Fitting an antibody to an acidic helical surface

An acidic helix poses a double problem for a binder. Its carboxylates need water or polar partners, while the nonpolar side chains between them favor burial. Here an antibody Fv faces such a surface on a MazG nucleotide pyrophosphohydrolase domain-containing protein. All structures and binding changes come from a computational model that assesses predicted interfaces, and none is measured.

Target sequence: MSLADKMAEATYGAMELIVDELQAAEEKHPGWPSDPIHGTAIMVEEAGKATQAAIDCIYSDGDVERLRRMLARTGAMAVRALVNLEPAEQADNN

Starting antibody: VH: QVQLQQSGAELVKPGASVKLSCTPSGFSFNALSIQWVKQRPEQGLEWIGRIIVSLGNTKYDPKFQGKATITADTSSNTAYLQLSSLTSEDTAVYYCASPDPNKLIVAGFAYWGQGTTVTVSS VL: DIEMTQSPSSLGVSVGEKVTMSCKSSQNLFFNVLKQNLLAWYQQKPGQSPKLLIYWASNRHSGVPDRFTGTGSGTDFTLTISSVKAEDLAVYYCQQYRKKPFTFGAGTKLELK

Predicted structure:
Amino acid sequence: MSLADKMAEATYGAMELIVDELQAAEEKHPGWPSDPIHGTAIMVEEAGKATQAAIDCIYSDGDVERLRRMLARTGAMAVRALVNLEPAEQADNN
Amino acid sequence: QVQLQQSGAELVKPGASVKLSCTPSGFSFNALSIQWVKQRPEQGLEWIGRIIVSLGNTKYDPKFQGKATITADTSSNTAYLQLSSLTSEDTAVYYCASPDPNKLIVAGFAYWGQGTTVTVSS
Amino acid sequence: DIEMTQSPSSLGVSVGEKVTMSCKSSQNLFFNVLKQNLLAWYQQKPGQSPKLLIYWASNRHSGVPDRFTGTGSGTDFTLTISSVKAEDLAVYYCQQYRKKPFTFGAGTKLELK
């Protein structure tokens, strides 16, 4: 099995979940902010939900599937931020 | 190339359950997302749901919630579709299918099993 | 759910004829991250499983002849067969995979006149 095949096996499930959340996010919120601070904050908000879900799994009757979903949503927002990020010179000039 | 081998035809009575199998080859089972599709002549093709094999994570069309259960057994490299409380509406051909596992974004269902005919008769 | 509407339901053709068939979705299938419409076309011959022809609305799957062309975007899609061969007599289905549950059109049956 090639290195590429080993990488696909190791990451496929996580990537499919992230893609699922990307498709859902684009449906709900087709646009993305041009301000990179605002875009990053969207991802941080989802990371906060993932952190709370993890805390609930350890200290309460939290659902690991909710944690998995919030992590995937955080990854999806990171992808949206990267895809929509303008070239560095634009960010520097502001 | 991924190949999907499905189990043989089933003749079952109303009210029973049936468990259909789909055994992929030619690619790592843990790198697959196995889709299940129902086909009736009048109803065409209906997506039932899928399982992300490595995670055991399932998603269903709400129409099949309670009717269908999708599982995977990594020890036998086999995915399953269980249909419960069978009625005549469940008489159909059932396919397993898979997107190309080498694409990050789903590009349709590149690989299909040969189909399993389920006939529900009294 | 995204409803997929195919027309016509059946179509009589002669070998060598150019044919087109329509698939319309109730919602936009464009996915911005990929810059692609998440729409596939399948061919199903009698007694066989479906075969992928076109993905992302216009990309031919490996091994599909170039007489098959997918076009369209958003909610309106077309499959064209530039010169029909006898082996092309089948039912053609479109499918959206933009949003779960994934849904299929009812099919267009291509028949010999």

Numbering is sequential along each chain. Antibody residues are labelled VH or VL, and unlabelled residues belong to the target. Each variant is built on and compared with the current lead, initially the starting antibody.

The first variant combines VH S33A and VH N57D. VH Ser33 rests against Tyr12 and hydrogen-bonds to Glu16, while VH Asn57 hydrogen-bonds to Glu65. Predicted binding is essentially unchanged, and the lead stays. Both hydrogen bonds disappear, as does a salt bridge from VH Arg50 to Glu16, but added packing around Tyr12 may compensate.

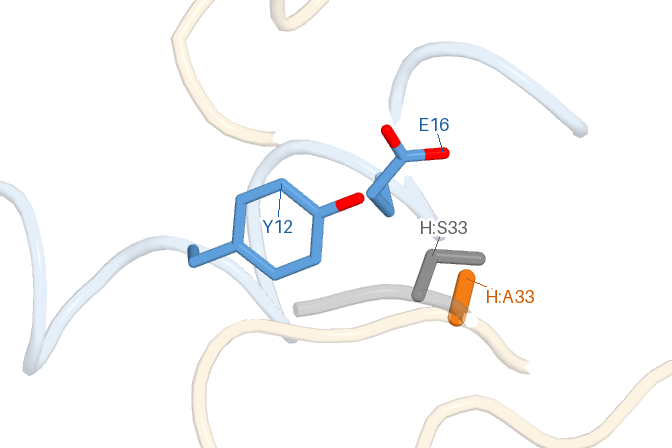
VH S33A beside target Tyr12 and Glu16, with the old side chain gray, the new one orange and target residues blue. Throughout, dashed lines are the polar contacts of just the one model drawn; the discussion ignores those that don't recur across predictions.

Next come VH S28W and VH I52Y. The serine hydrogen-bonds to Glu9, and the isoleucine lies against Gly13, Glu16 and Leu17. This variant is predicted to bind far worse and is dropped. No reliable pose emerges, so crowding by either larger ring is only a possibility.

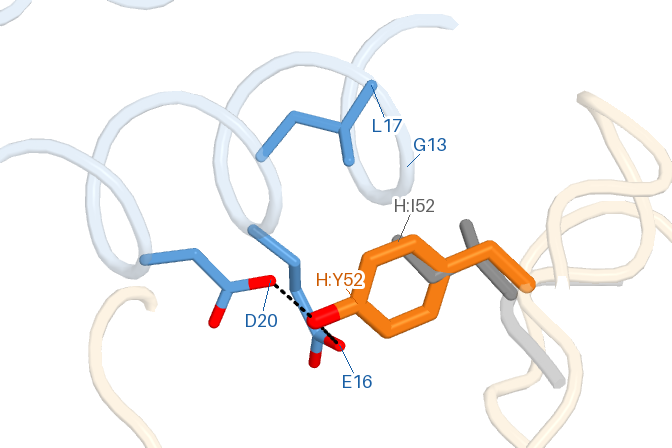
VH I52Y with target Gly13, Glu16, Leu17 and Asp20.

VH N102R and VL R98W replace an asparagine that grazes Asp5 and an arginine that bonds to Gln23 and Glu26. Predicted binding holds level, so neither is kept. VH Arg102 makes little contact. VL Trp98 exchanges the Glu26 salt bridge for packing against Glu26 and Glu27, perhaps a roughly even trade.

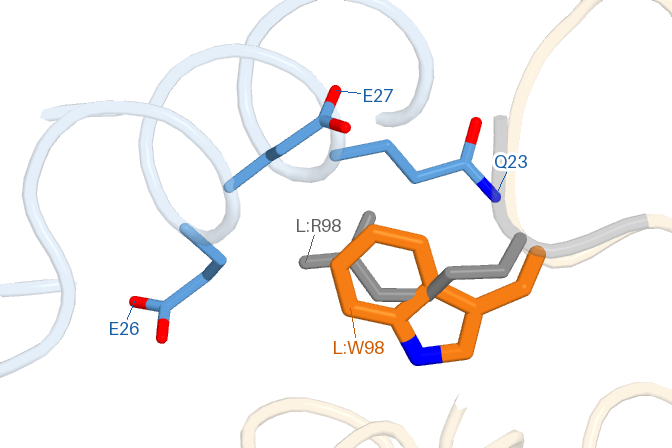
VL R98W with target Gln23, Glu26 and Glu27.

VH R50Y is paired with VL F31N. VH Arg50 forms salt bridges with Glu16 and Asp20, and VL Phe31 covers Leu22, Gln23 and Glu26. The pair is predicted to diminish binding sharply and is discarded. The complex cannot be placed with confidence, though lost charge pairing and lost nonpolar surface are both plausible causes.

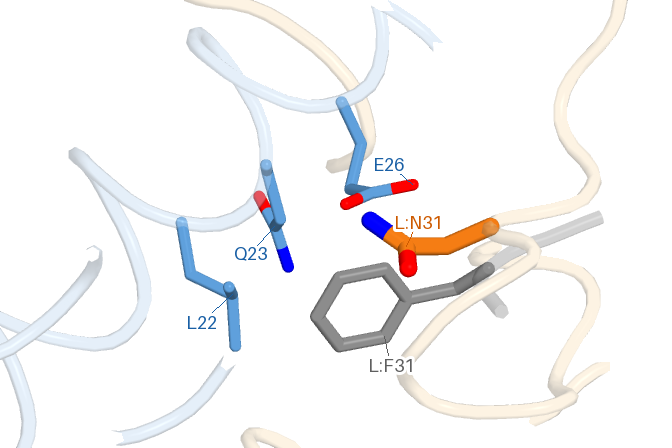
VL F31N with target Leu22, Gln23 and Glu26.

Another variant carries VH L32H, VH S54T, VL F31I and VL V33E. The old VH residues only brush Tyr12 and Gly13, whereas VL Phe31 and VL Val33 both contact Leu22 and Glu26. It is a much poorer predicted binder and is set aside. There is no dependable pose to inspect, but a new carboxylate near Glu26 could be repelled.

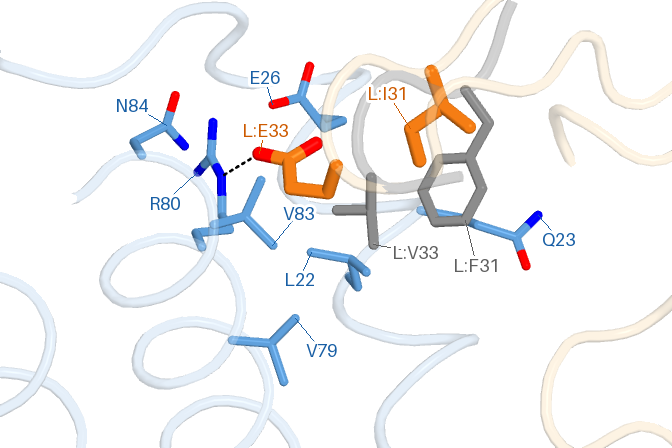
VL V33E and VL F31I with target Leu22, Gln23, Glu26 and Arg80.

VH N102L and VH I105P alter the third heavy-chain binding loop, where the asparagine skims Asp5 and the isoleucine meets Val19. Together they are predicted to boost binding, and both enter the current lead. VH Leu102 reaches Ala4, while VH Pro105 sits against Tyr12, Glu16 and Val19. Broader packing probably helps, and proline may stiffen the loop, but the separate contributions are unknown.

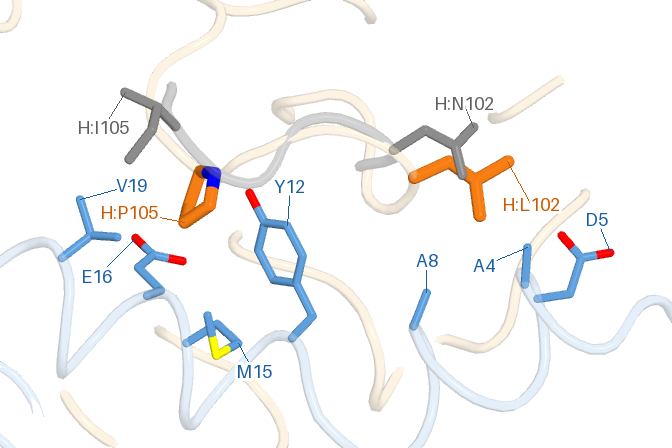
VH I105P and VH N102L with target Ala4, Tyr12, Glu16 and Val19.

VH I52F and VL F31L change the isoleucine over Gly13, Glu16 and Leu17 and the phenylalanine over Leu22, Gln23 and Glu26. The result is predicted to bind far worse, leaving the lead in place. No trustworthy pose is found. Since both variants with a ring at VH position 52 fare badly, space there may be limited.

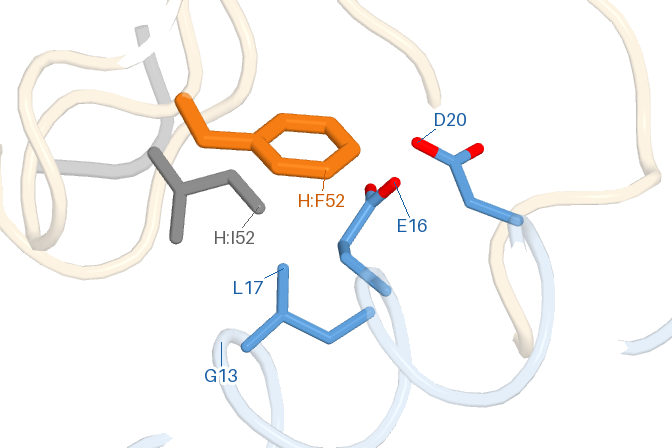
VH I52F with target Gly13, Glu16, Leu17 and Asp20.

VL F30W and VL L38I replace residues in glancing contact with Glu26 and Gln23, respectively. The prediction hardly moves, and neither swap is retained. The new side chains remain just as peripheral, which likely explains the lack of effect.

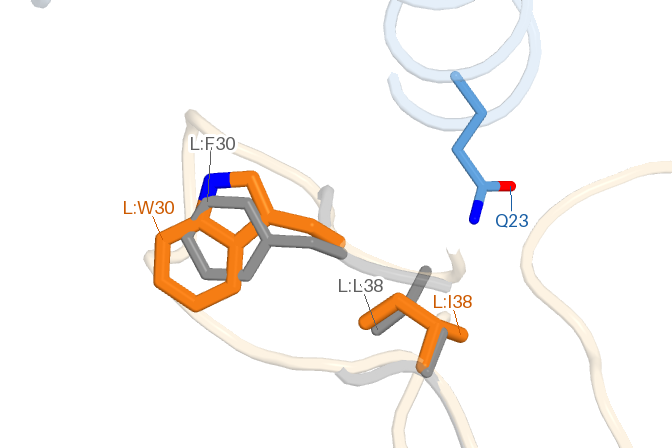
VL F30W and VL L38I with target Gln23.

The next variant joins VH L55F to VL Y97R. VH Leu55 touches Gly13 and Leu17 and makes a backbone hydrogen bond to Arg68, while the backbone of VL Tyr97 bonds to Gln23. This is a better predicted binder and becomes the current lead. VH Phe55 gives up that bond to Arg68 but spreads across Gly13, Ala14, Leu17 and Arg68, and VL Arg97 keeps the bond to Gln23. Glycine and alanine leave a shallow patch that may suit a flat ring, although neither swap is tested alone.

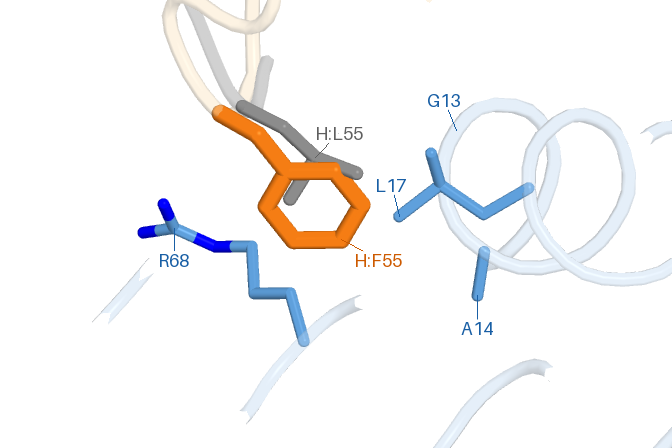
VH L55F with target Gly13, Ala14, Leu17 and Arg68.

VH S54F, VH F55W, VH P99L and VL F31Y follow. The serine and proline lightly touch Gly13 and Tyr12, VH Phe55 covers the Ala14 patch, and VL Phe31 spans Leu22, Gln23 and Glu26. The set is predicted to diminish binding greatly and is rejected. All three new rings find packing, yet VH Pro105 loses Tyr12 and Met15, and VL Asn32 loses its backbone bond to Glu26. The added bulk may shift the antibody on the helix.

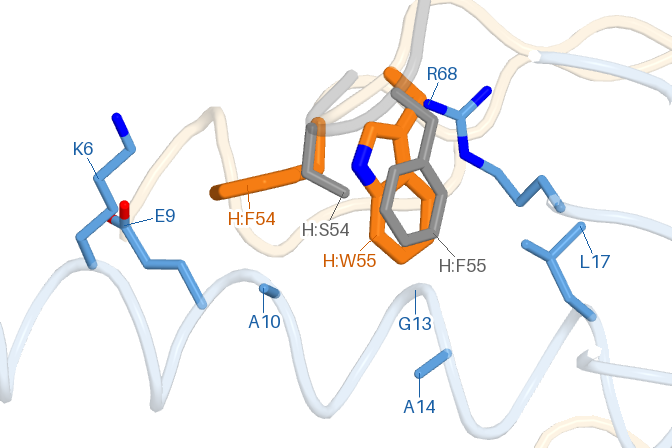
VH F55W and VH S54F with target Lys6, Glu9, Gly13, Leu17 and Arg68.

VH N30L is combined with VL F31L, VL L34F and VL R97L. VH Asn30 and VL Leu34 have no consistent target contact, VL Phe31 meets Leu22, Gln23 and Glu26, and VL Arg97 bonds to Gln23. The variant is predicted to bind better, and all four swaps join the current lead. VH Leu30 now leans on Glu9 and VL Phe34 on Val19, while VL Leu97 preserves the backbone bond. The new packing seems to outweigh the loss of Leu22 contact at VL position 31 and of the salt bridge from VL Arg98 to Glu26. Tolerance of VL F31L here also points to VH I52F as the likelier problem in their earlier pairing.

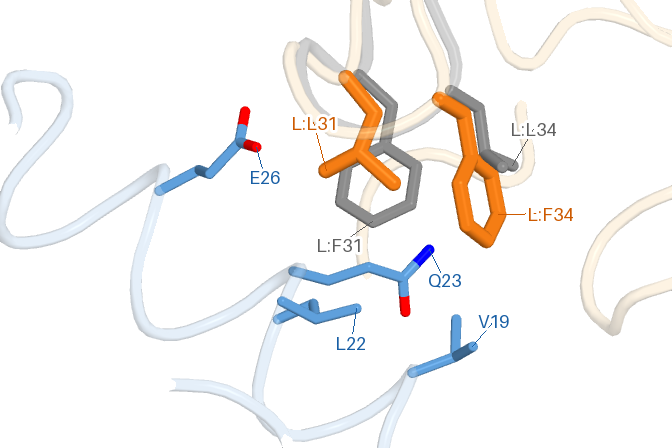
VL F31L and VL L34F with target Val19, Leu22, Gln23 and Glu26.

Then come VH F55Y, VH V106I, VL L31F and VL F34G. VH Phe55 occupies the Ala14 patch, VH Val106 and VL Phe34 both meet Val19, and VL Leu31 touches Gln23 and Glu26. A poorer predicted binder results, so the lead stands. The new VH residues keep their partners and VL Phe31 regains Leu22, but VL Gly34 and VH Pro105 both lose Val19. Uncovering that nonpolar side chain is a plausible cost.

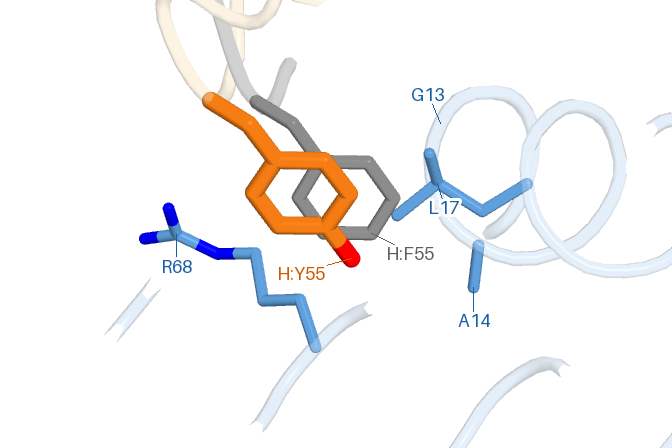
VH F55Y with target Gly13, Ala14, Leu17 and Arg68.

VH I52R and VL K100R replace the isoleucine over Gly13, Glu16 and Leu17 and a lysine paired with Asp20. They are predicted to diminish binding severely and are not kept. Both arginines form salt bridges, but VH Arg52 abandons Leu17, and VL Asn32 and VL Val33 lose their backbone bonds to Glu26. Fitting a long side chain at VH position 52 may displace the interface despite its favorable charge.

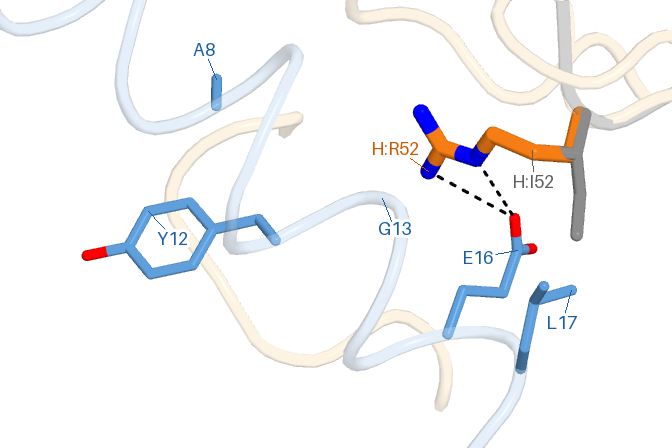
VH I52R with target Tyr12, Gly13, Glu16 and Leu17.

VH I52N changes the same isoleucine, alongside VL F30L at the fringe of Glu26. Predicted binding is about the same, and the lead is unchanged. VH Asn52 no longer contacts Leu17 but hydrogen-bonds to Glu16 and the Gly13 backbone. Size thus appears to matter more than polarity at this position.

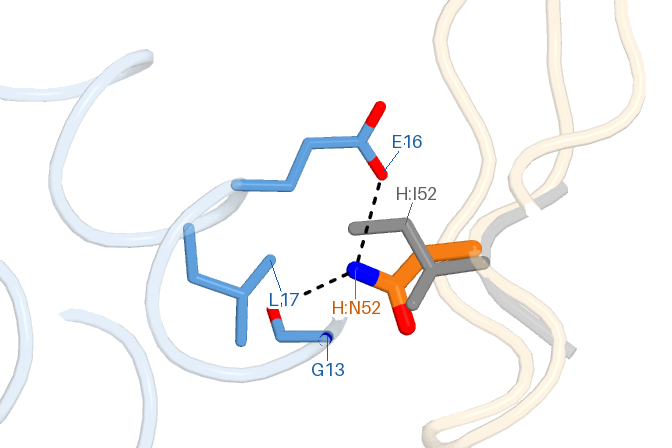
VH I52N with target Gly13, Glu16 and Leu17.

VH F55L, VH D100N, VH P105E and VL L31F are made together. VH Phe55 covers the Ala14 patch, VH Asp100 grazes Tyr12, VH Pro105 contacts Tyr12, Met15, Glu16 and Val19, and VL Leu31 meets Gln23 and Glu26. This variant is predicted to bind much worse and is dropped. VH Glu105 sheds most of the proline's packing and brings negative charge near Glu16 and Asp20, while VH Leu55 loses Ala14 and Arg68. Repulsion and reduced packing probably both contribute.

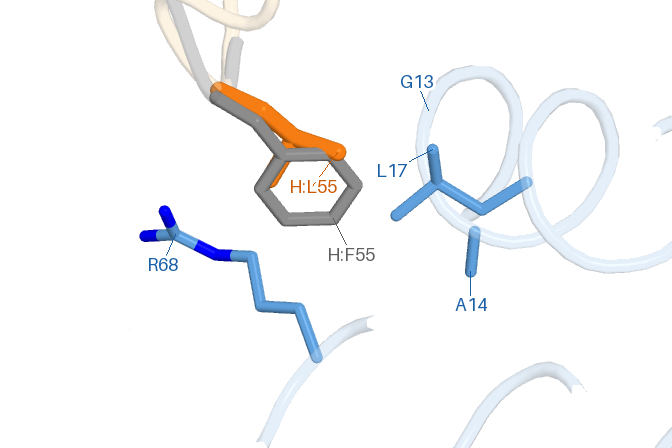
VH F55L with target Gly13, Ala14, Leu17 and Arg68.

VH F27K and VH R50H replace a ring lying on Asp5 and Ala8 and the arginine bridging Glu16 and Asp20. The variant is a poorer predicted binder and is not adopted. VH Lys27 pairs with Asp5 but forfeits the ring's packing, and VH His50 offers only a hydrogen bond to Glu16. The new ion pair apparently cannot repay these losses.

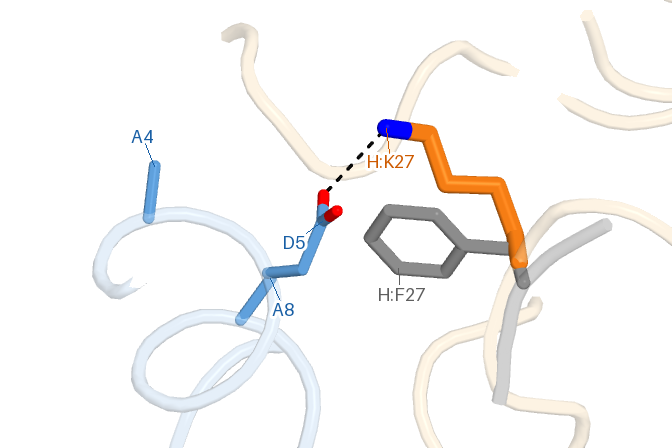
VH F27K with target Ala4, Asp5 and Ala8.

The best design overall carries VH N30L, L55F, N102L and I105P with VL F31L, L34F and Y97L. It is predicted to bind far better than the starting antibody, and its interface is modelled with confidence.

Final antibody: VH: QVQLQQSGAELVKPGASVKLSCTPSGFSFLALSIQWVKQRPEQGLEWIGRIIVSFGNTKYDPKFQGKATITADTSSNTAYLQLSSLTSEDTAVYYCASPDPLKLPVAGFAYWGQGTTVTVSS VL: DIEMTQSPSSLGVSVGEKVTMSCKSSQNLFLNVFKQNLLAWYQQKPGQSPKLLIYWASNRHSGVPDRFTGTGSGTDFTLTISSVKAEDLAVYYCQQLRKKPFTFGAGTKLELK

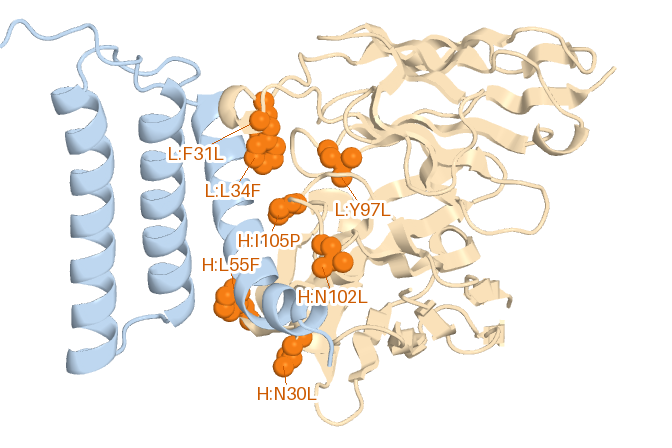
The whole final complex, with the target pale blue, the antibody pale orange and side chains that differ from the start as orange spheres.

For this target, the predictions favor broad nonpolar packing supported by well-placed positive charges. VH Arg50 pairs with Glu16 and Asp20, VL Lys100 with Asp20 and VL Lys99 with Glu27, while VL backbone groups hold Gln23 and Glu26. The favored packing comes from phenylalanine at VH 55 over Gly13 and Ala14, proline at VH 105 and phenylalanine at VL 34 around Val19, and leucines at VH 30 and VH 102 against Glu9 and Ala4. VH 52 appears to need a compact residue such as isoleucine or asparagine.

Because the swaps come in groups, these preferences remain inferences. The predictions disfavor rings or arginine at VH 52, replacement of VH Arg50, acidic residues at VH 105 or VL 33, and any new contact bought at the cost of the backbone bonds to Glu26.